# Nanobody mutations against the host attachment protein

The target, host attachment protein: MKQIGIWLDKQETNGVVLNNGKESFFNIVSELDFYNPKGGARSKTKWGPQDVVQDSKYLEREKHQLKKYFEEIAEQVSDADELAIFGPAETPDKFLDALKTRHSRLADKVKKTETTDSMTQNQFKALVKKSFGADDR

The starting nanobody, numbered sequentially along the chain: QVQLQESGGGLVQAGGSLRLSCAASGSISSDYFMGWYRQAPGKQRELVAVIIGGNKFYADSVKGRFTISRDNAKNTVYLQMDSLRPEDTAVYYCNADDADNDPEDYWGQGTQVTVSS

The two are predicted to dock like this:
Amino acid sequence: MKQIGIWLDKQETNGVVLNNGKESFFNIVSELDFYNPKGGARSKTKWGPQDVVQDSKYLEREKHQLKKYFEEIAEQVSDADELAIFGPAETPDKFLDALKTRHSRLADKVKKTETTDSMTQNQFKALVKKSFGADDR
Amino acid sequence: QVQLQESGGGLVQAGGSLRLSCAASGSISSDYFMGWYRQAPGKQRELVAVIIGGNKFYADSVKGRFTISRDNAKNTVYLQMDSLRPEDTAVYYCNADDADNDPEDYWGQGTQVTVSS
């Protein structure tokens, strides 16, 4: 039985794989480039429609990059027998919704979605083991 | 060396509430999972709730009815149990678990919770 727990935000995904007593980790880095209008090196002092157009282009690029990022995660965990999804705010539910749309078989393997703050790799491994009852306690 | 002391168990009618407390003595890092397991007669011990930092996790069977909290200044973890059901009847154990896969974790002696119908 291959059990996979992932913690993801818009920047990266950290995964713990539990497979017949073997433990392994993976990391996926998002190509998402967050819009930051207050960023340090502003090249312009203008105000107006150009800023609105740039925001709109950023939002469309963000949607495309988020979809690509979610597809990469889905491919990485496609062989899971059970999947648990963690992350900040609504991110676990957004990823589950994406799986339901394009990866329904994998979505059926999701046993848990939980909103969580980031934690260390060792803390997350312990959480994943507890979530699947693999913490023999 | 860490010692855990549970309190707050007892007999309560279905639909009632109890609050369990677990005071820890000794050196516990704030990075330990602290929480509660329970064991009903003839069953395996099961996770009820755990807390690490600001993150709280619950078994599906208690989600929405139980609330875990932690007072780091008092080195104490609490389990507020509301809308209690007869199937919640068990010995409840406090646990402190080192996230670094230390082969030792710490357990209290347990406190009995009995929910009458």
């Amino acid at each position: 039985m291959k059990q996979i727990g992932i913690w993801l935000d818009k920047q990266e995904t950290n995964g713990v794989v539990l497979n017949n007593g073997k433990e392994s980790f993976f990391n996926i880095v998002s190509e998402l480039d967050f819009y930051n209008p207050k960023g340090g090196a502003r090249s312009k002092t203008k105000w107006g429609p150009q800023d609105v157009v740039q925001d709109s282009k950023y939002l469309e690029r963000e949607k495309h990059q988020l979809k690509k990022y979610f597809e990469e995660i889905a491919e990485q965990v496609s062989d899971a027998d059970e999947l648990a999804i963690f992350g900040p705010a609504e991110t676990p539910d957004k990823f589950l919704d994406a799986l339901k749309t394009r990866h329904s078989r994998l979505a059926d393997k999701v046993k848990k979605t939980e909103t969580t703050d980031s934690m260390t790799q060792n803390q997350f491994k312990a959480l994943v083991k507890k979530s699947f009852g693999a913490d023999d306690r | 060396q860490v010692q855990l002391q549970e309190s707050g168990g007892g007999l309560v009618q279905a639909g009632g509430s109890l609050r369990l407390s677990c005071a820890a003595s000794g050196s516990i890092s704030s990075d330990y999972f602290m929480g509660w397991y329970r064991q009903a007669p003839g069953k395996q011990r099961e996770l009820v709730a755990v807390i690490i930092g600001g993150n709280k996790f619950y078994a599906d069977s208690v989600k929405g009815r139980f609330t875990i909290s932690r007072d780091n200044a008092k080195n104490t973890v609490y389990l507020q149990m509301d809308s209690l059901r007869p199937e919640d009847t068990a010995v409840y154990y406090c646990n402190a678990d080192d996230a670094d896969n230390d082969p030792e974790d710490y357990w209290g002696q347990g406190t009995q919770v009995t929910v009458s119908s």

All structures and outcomes here are computed by a structural model and have not been verified by measurement.

## Round 1: F33N/F57A

The nanobody's F33, in CDR1, lies against the target's helical residues Q123, A126, L127 and K130. F57, in CDR2, covers target F86, T116 and L127.

Replacing both rings is predicted to weaken binding greatly, and no reliable complex emerges. The rings share target L127, so together they probably form a hydrophobic patch that a polar amide and a methyl group cannot fill.

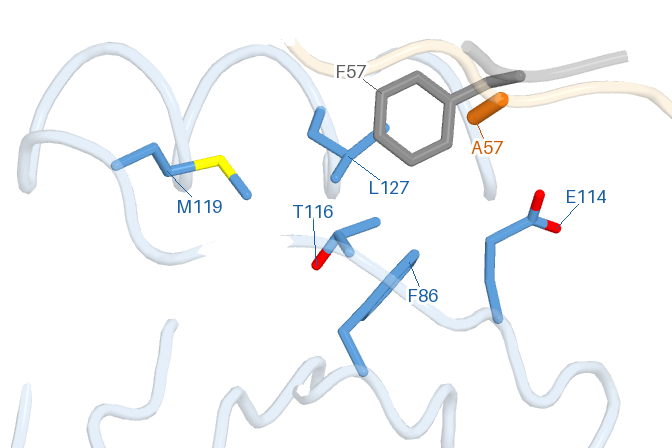
F57A near target F86, T116 and L127, with the old side chain gray, the new one orange and target residues blue. Throughout, dashed lines are the polar contacts of just the one model drawn; the discussion ignores those that don't recur across predictions.

## Round 2: D100N/N101M

In CDR3, D100 hydrogen-bonds to target N122, while N101 has no steady partner.

Predicted affinity decreases sharply, and the model cannot place the nanobody with confidence. Asparagine can still hydrogen-bond, so the lost charge or an altered loop shape may matter, but the contacts do not settle it.

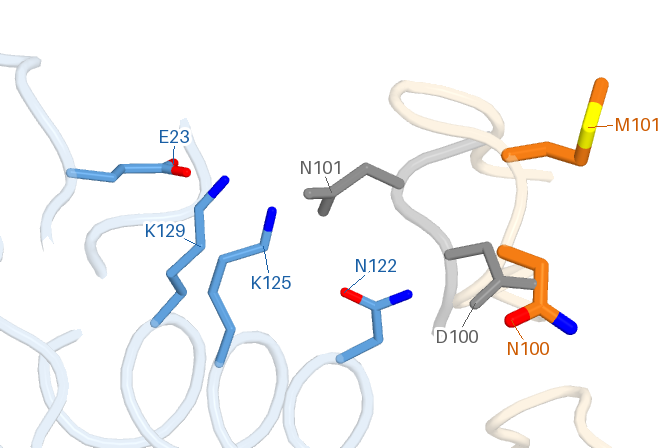
D100N/N101M with target E23, N122, K125 and K129.

## Round 3: I52Y/N55H/N101S

I52 rests against target Q123. Its CDR2 neighbour N55 lies along the target's T116–D117 loop and hydrogen-bonds to the D117 backbone. N101 again has no contact to lose.

The combination is predicted to be strongly deleterious, leaving the binding mode uncertain. Either new ring could crowd the meeting of CDR2 with the target loop.

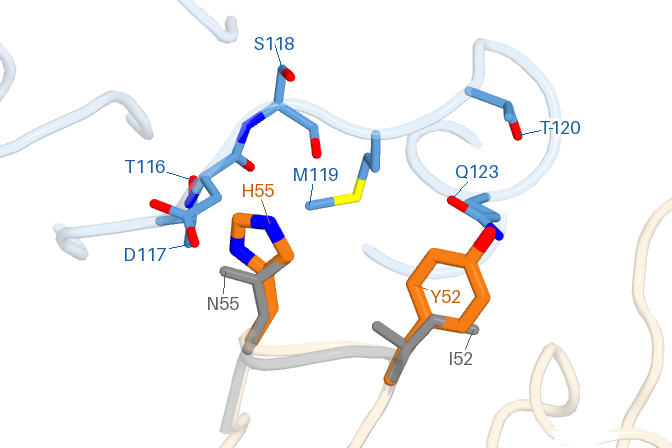
I52Y/N55H overlaid on the incumbent's pose, near target T116, D117 and Q123.

## Round 4: F57R/Y58L

F57 contacts target F86, T116 and L127, whereas Y58 only grazes target K112.

Predicted binding is greatly reduced, with no dependable pose. I suspect the arginine, which would bring a charge onto a largely nonpolar surface, though Y58L may contribute.

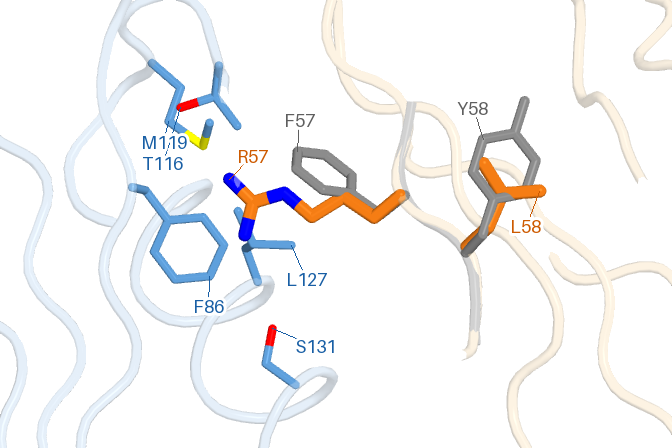
F57R/Y58L overlaid on the incumbent's pose, near target F86, T116 and L127.

## Round 5: F33E/D100E

F33 spans the target helix from Q123 to K130, and D100 holds the hydrogen bond to target N122.

Predicted affinity falls steeply, and no convincing complex forms. A carboxylate at 33 might seem to suit target K130, but it is probably a poor cover for A126 and L127. The starting design remains the incumbent.

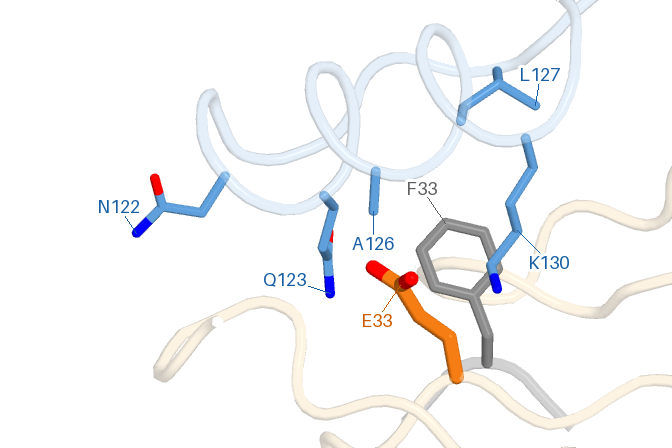
F33E beside target Q123, A126, L127 and K130.

## Round 6: G54S/A99P/D105N

G54 makes no lasting contact, A99 brushes target N122 and Q123, and D105 leans on target R137 and forms a salt bridge with it.

Predicted binding is improved, and this variant becomes the incumbent.

S54 adds a hydrogen bond to target D117, and P99 sits more fully against N122 and Q123, perhaps also stiffening CDR3. N105 has no steady contact, and framework W107 loses its hold on R137. The gains apparently outweigh those losses, though no single mutation can be credited.

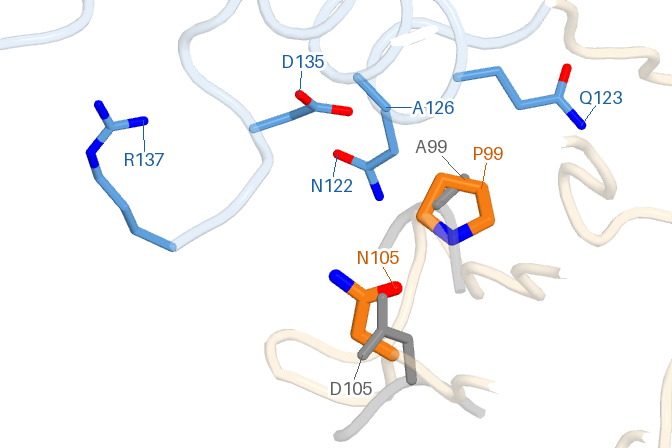
A99P/D105N with target N122, Q123, A126, D135 and R137.

## Round 7: F33L/Y58F

F33 lies over target Q123, A126, L127 and K130, and Y58 is at the rim, just reaching target K112.

The pair is predicted to strengthen binding and is carried forward.

L33 keeps the helix contacts except L127, which the nanobody's I52 now picks up. The backbone of D31 gains a hydrogen bond to target Q123, and N95 gains one to target K130. F58 only skims target E114. A smaller hydrophobe at 33 may let its neighbours settle closer, although Y58F could also be responsible.

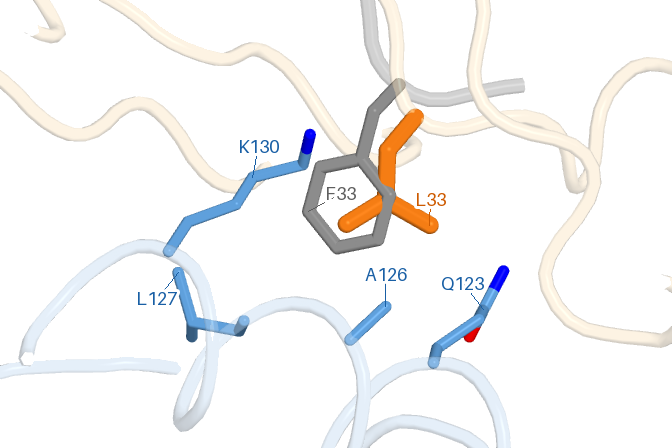
F33L with target Q123, A126, L127 and K130.

## Round 8: N55K/D97F

N55 is hydrogen-bonded to the backbone of target D117. D97, in CDR3, rests against target K130 and pairs with its charge, while sitting near the like-charged target D135.

Predicted binding is much reduced, and the nanobody has no well-defined placement. Any relief of repulsion from D135 probably counts for less than removing the salt bridge and disturbing the loop contact.

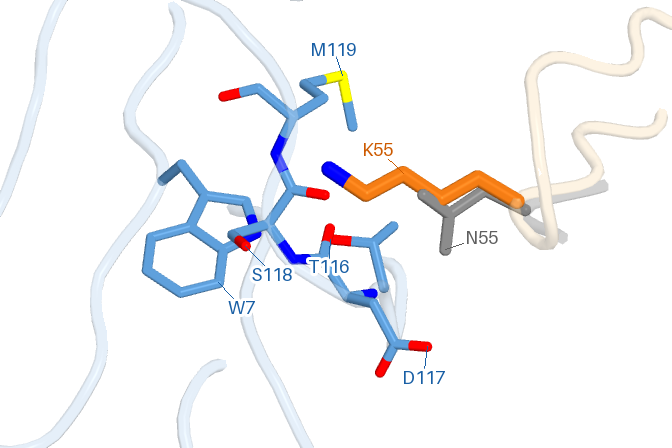
N55K overlaid on the incumbent's pose, near target T116, D117 and S118.

## Round 9: N55T/D97W/N105K

N55 grips the target's T116–D117 loop, D97 pairs with target K130, and N105 lightly touches target K130 and R137.

These mutations are predicted to weaken binding severely, and no trustworthy pose results. Removing an acid and adding a lysine near these basic target residues is plausibly unfavorable, and threonine may not reproduce the asparagine's hydrogen bond.

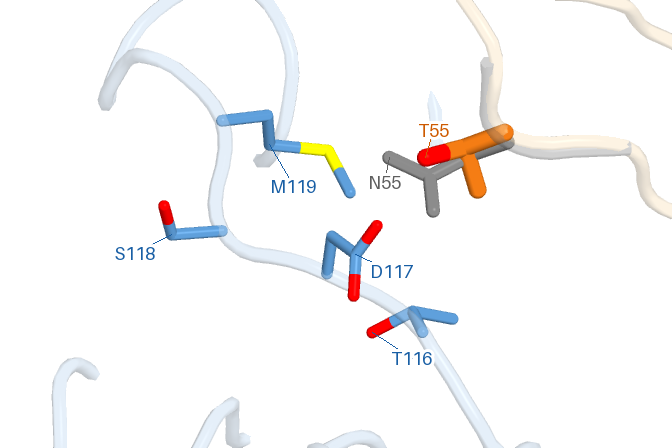
N55T overlaid on the incumbent's pose, beside target T116, D117, S118 and M119.

## Round 10: N55Q/F58R/D97Q

N55 contacts target T116 and D117, F58 skims target E114, and D97 supplies the salt bridge to target K130.

Predicted affinity decreases, though less drastically than in the last two rounds.

Q55 keeps the hydrogen bond to the D117 backbone but loses T116. Q97 holds K130 with a hydrogen bond in place of the ion pair. R58 finds no steady partner, and F57 slips off target F86. Glutamines seem to preserve enough polar contact to define a complex, though a looser one.

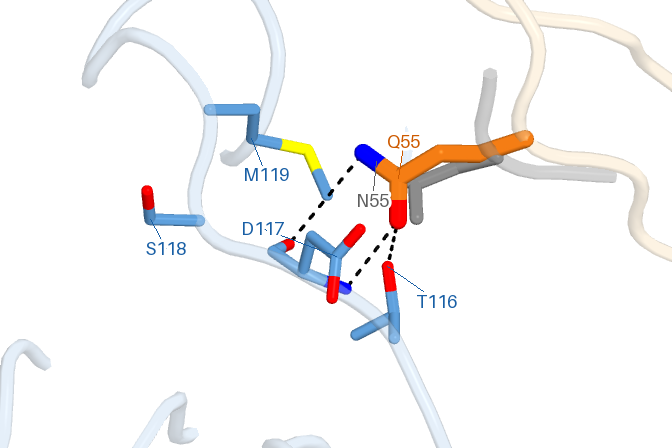
N55Q beside target T116, D117, S118 and M119.

## Round 11: I52E/D102E

In the incumbent, I52 touches target Q123 and L127. D102 forms a salt bridge with target K129 and lies near the acidic target E23.

The change is predicted to be highly deleterious, and the pose becomes uncertain. Burying a charge beside L127 is the likelier cost, although the longer acid at 102 might also approach E23.

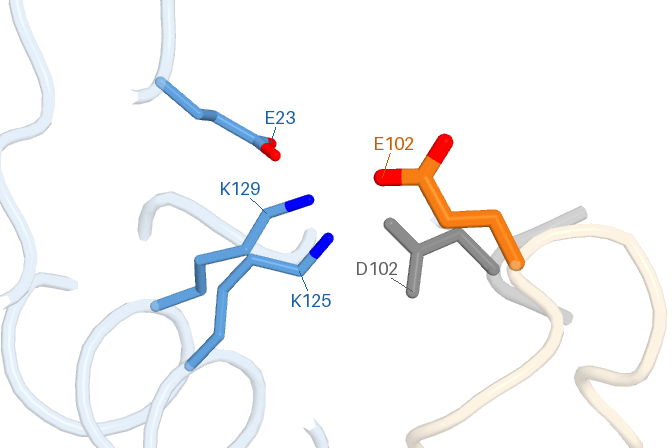
D102E overlaid on the incumbent's pose, with target E23, K125 and K129.

## Round 12: L33Q/N55I

L33 sits against target Q123, A126 and K130, and N55 bonds to the backbone of target D117.

Predicted binding is far weaker, with no credible arrangement of the complex. Each site probably gets unsuitable chemistry: a polar amide on the helix face, and a side chain unable to hydrogen-bond at the loop.

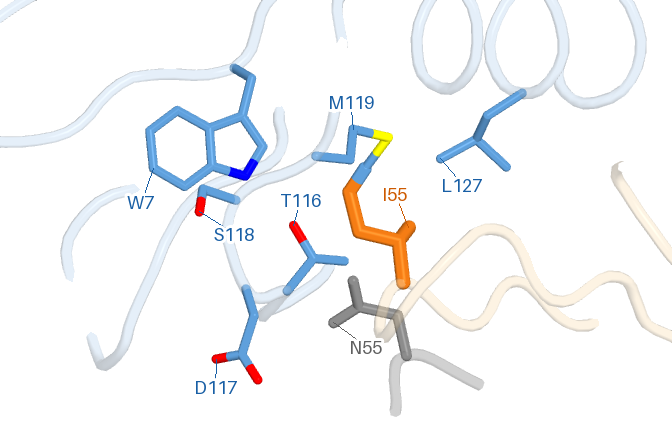
N55I near target T116, D117, S118 and M119.

## Round 13: L33I/D100I

L33 covers target Q123, A126 and K130, while D100 hydrogen-bonds to target N122.

Predicted affinity drops by a large margin.

I33 retains only K130, and I100 merely grazes N122. Target K130 also loses its hydrogen bond from N95 and its close packing with D97. Isoleucine branches nearer the backbone than leucine, so shape may matter as much as hydrophobicity at 33, but the lost bond at 100 could equally be to blame.

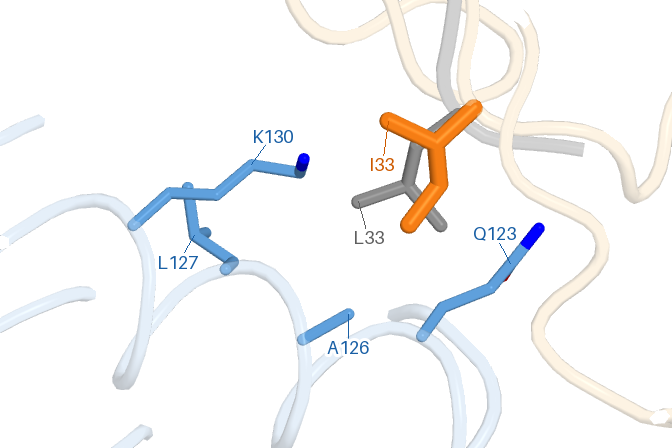
L33I with target Q123, A126, L127 and K130.

## Round 14: I52L/F58W/P99M

I52 meets target Q123 and L127, F58 is in slight contact with target E114, and P99 nestles against target N122 and Q123.

The set is predicted to weaken binding greatly, and the model settles on no clear pose. All three positions stay hydrophobic, so altered shape or loss of the proline's restraint on CDR3 may be the cause. The round 7 design is still the incumbent.

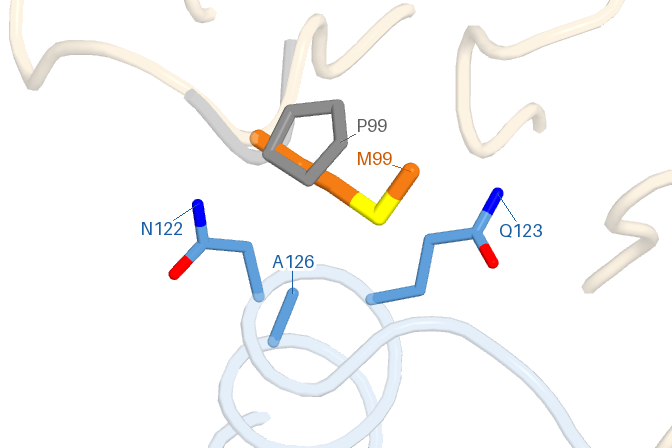
P99M overlaid on the incumbent's pose, beside target N122, Q123 and A126.

## Round 15: L33F/F57L

L33, which reverts to the starting residue, touches target Q123, A126 and K130. F57 lies over target F86, T116 and L127.

Predicted affinity increases, making this the new incumbent.

F33 regains L127. L57 keeps L127 but trades F86 and T116 for K112, K130 and S131. Target K112 also gains a hydrogen bond to the F58 backbone and a salt bridge with D60. The round 7 gains at D31, I52 and N95 disappear. The smaller residue at 57 may let this edge of the nanobody approach K112, though the two mutations are not separated.

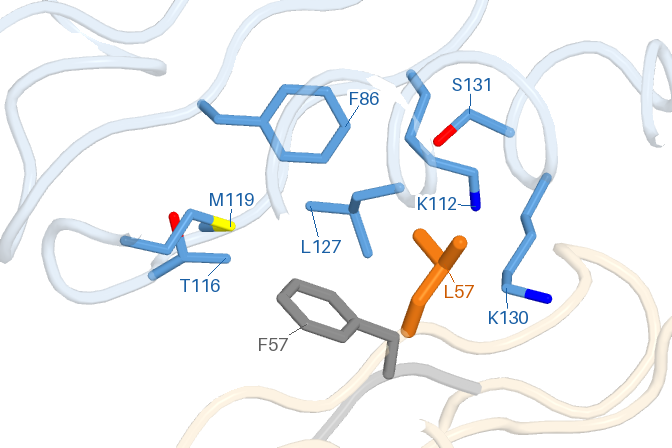
F57L among target F86, K112, T116, L127, K130 and S131.

## The final design

The round 15 design is the best overall. It carries G54S/F57L/Y58F/A99P/D105N, has a confidently modelled interface, and is predicted to bind far better than the start.

Its sequence: QVQLQESGGGLVQAGGSLRLSCAASGSISSDYFMGWYRQAPGKQRELVAVIIGSNKLFADSVKGRFTISRDNAKNTVYLQMDSLRPEDTAVYYCNADDPDNDPENYWGQGTQVTVSS

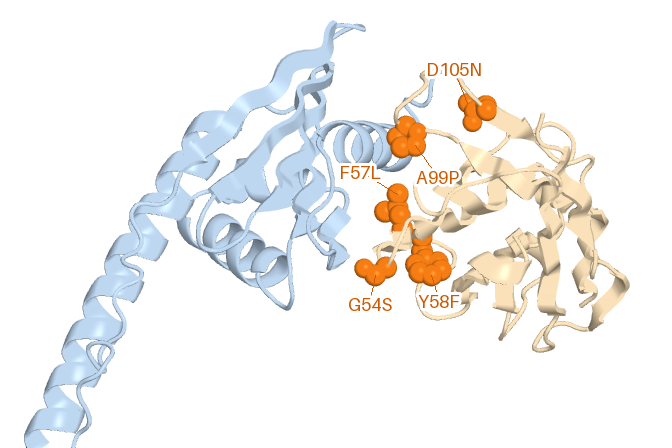
The final complex, with the target pale blue, the nanobody pale orange and side chains that differ from the start as orange spheres.

## What this target wants

The predictions favor hydrophobic cover over the target helix from Q123 to S131. Phenylalanine or leucine serves at nanobody positions 33 and 57, best with F33 and L57 together, supported by I52 and P99 against Q123. Target K130 is a hub, flanked by the nanobody's L47 and V50, hydrogen-bonded by Y37 and paired with the acid D97.

Around this core, the predictions favor short polar side chains: S54 and N55 at target D117, and D100 at target N122. Complementary charges line the edge, with D60 at target K112 and K63 at target E114. The salt bridge from position 105 to target R137 appears dispensable.

They disfavor polar or charged residues at 33 and 57, and every replacement tried at 52, 55, 97 and 100. Because the mutations always came in groups, these are patterns across variants rather than verdicts on single residues.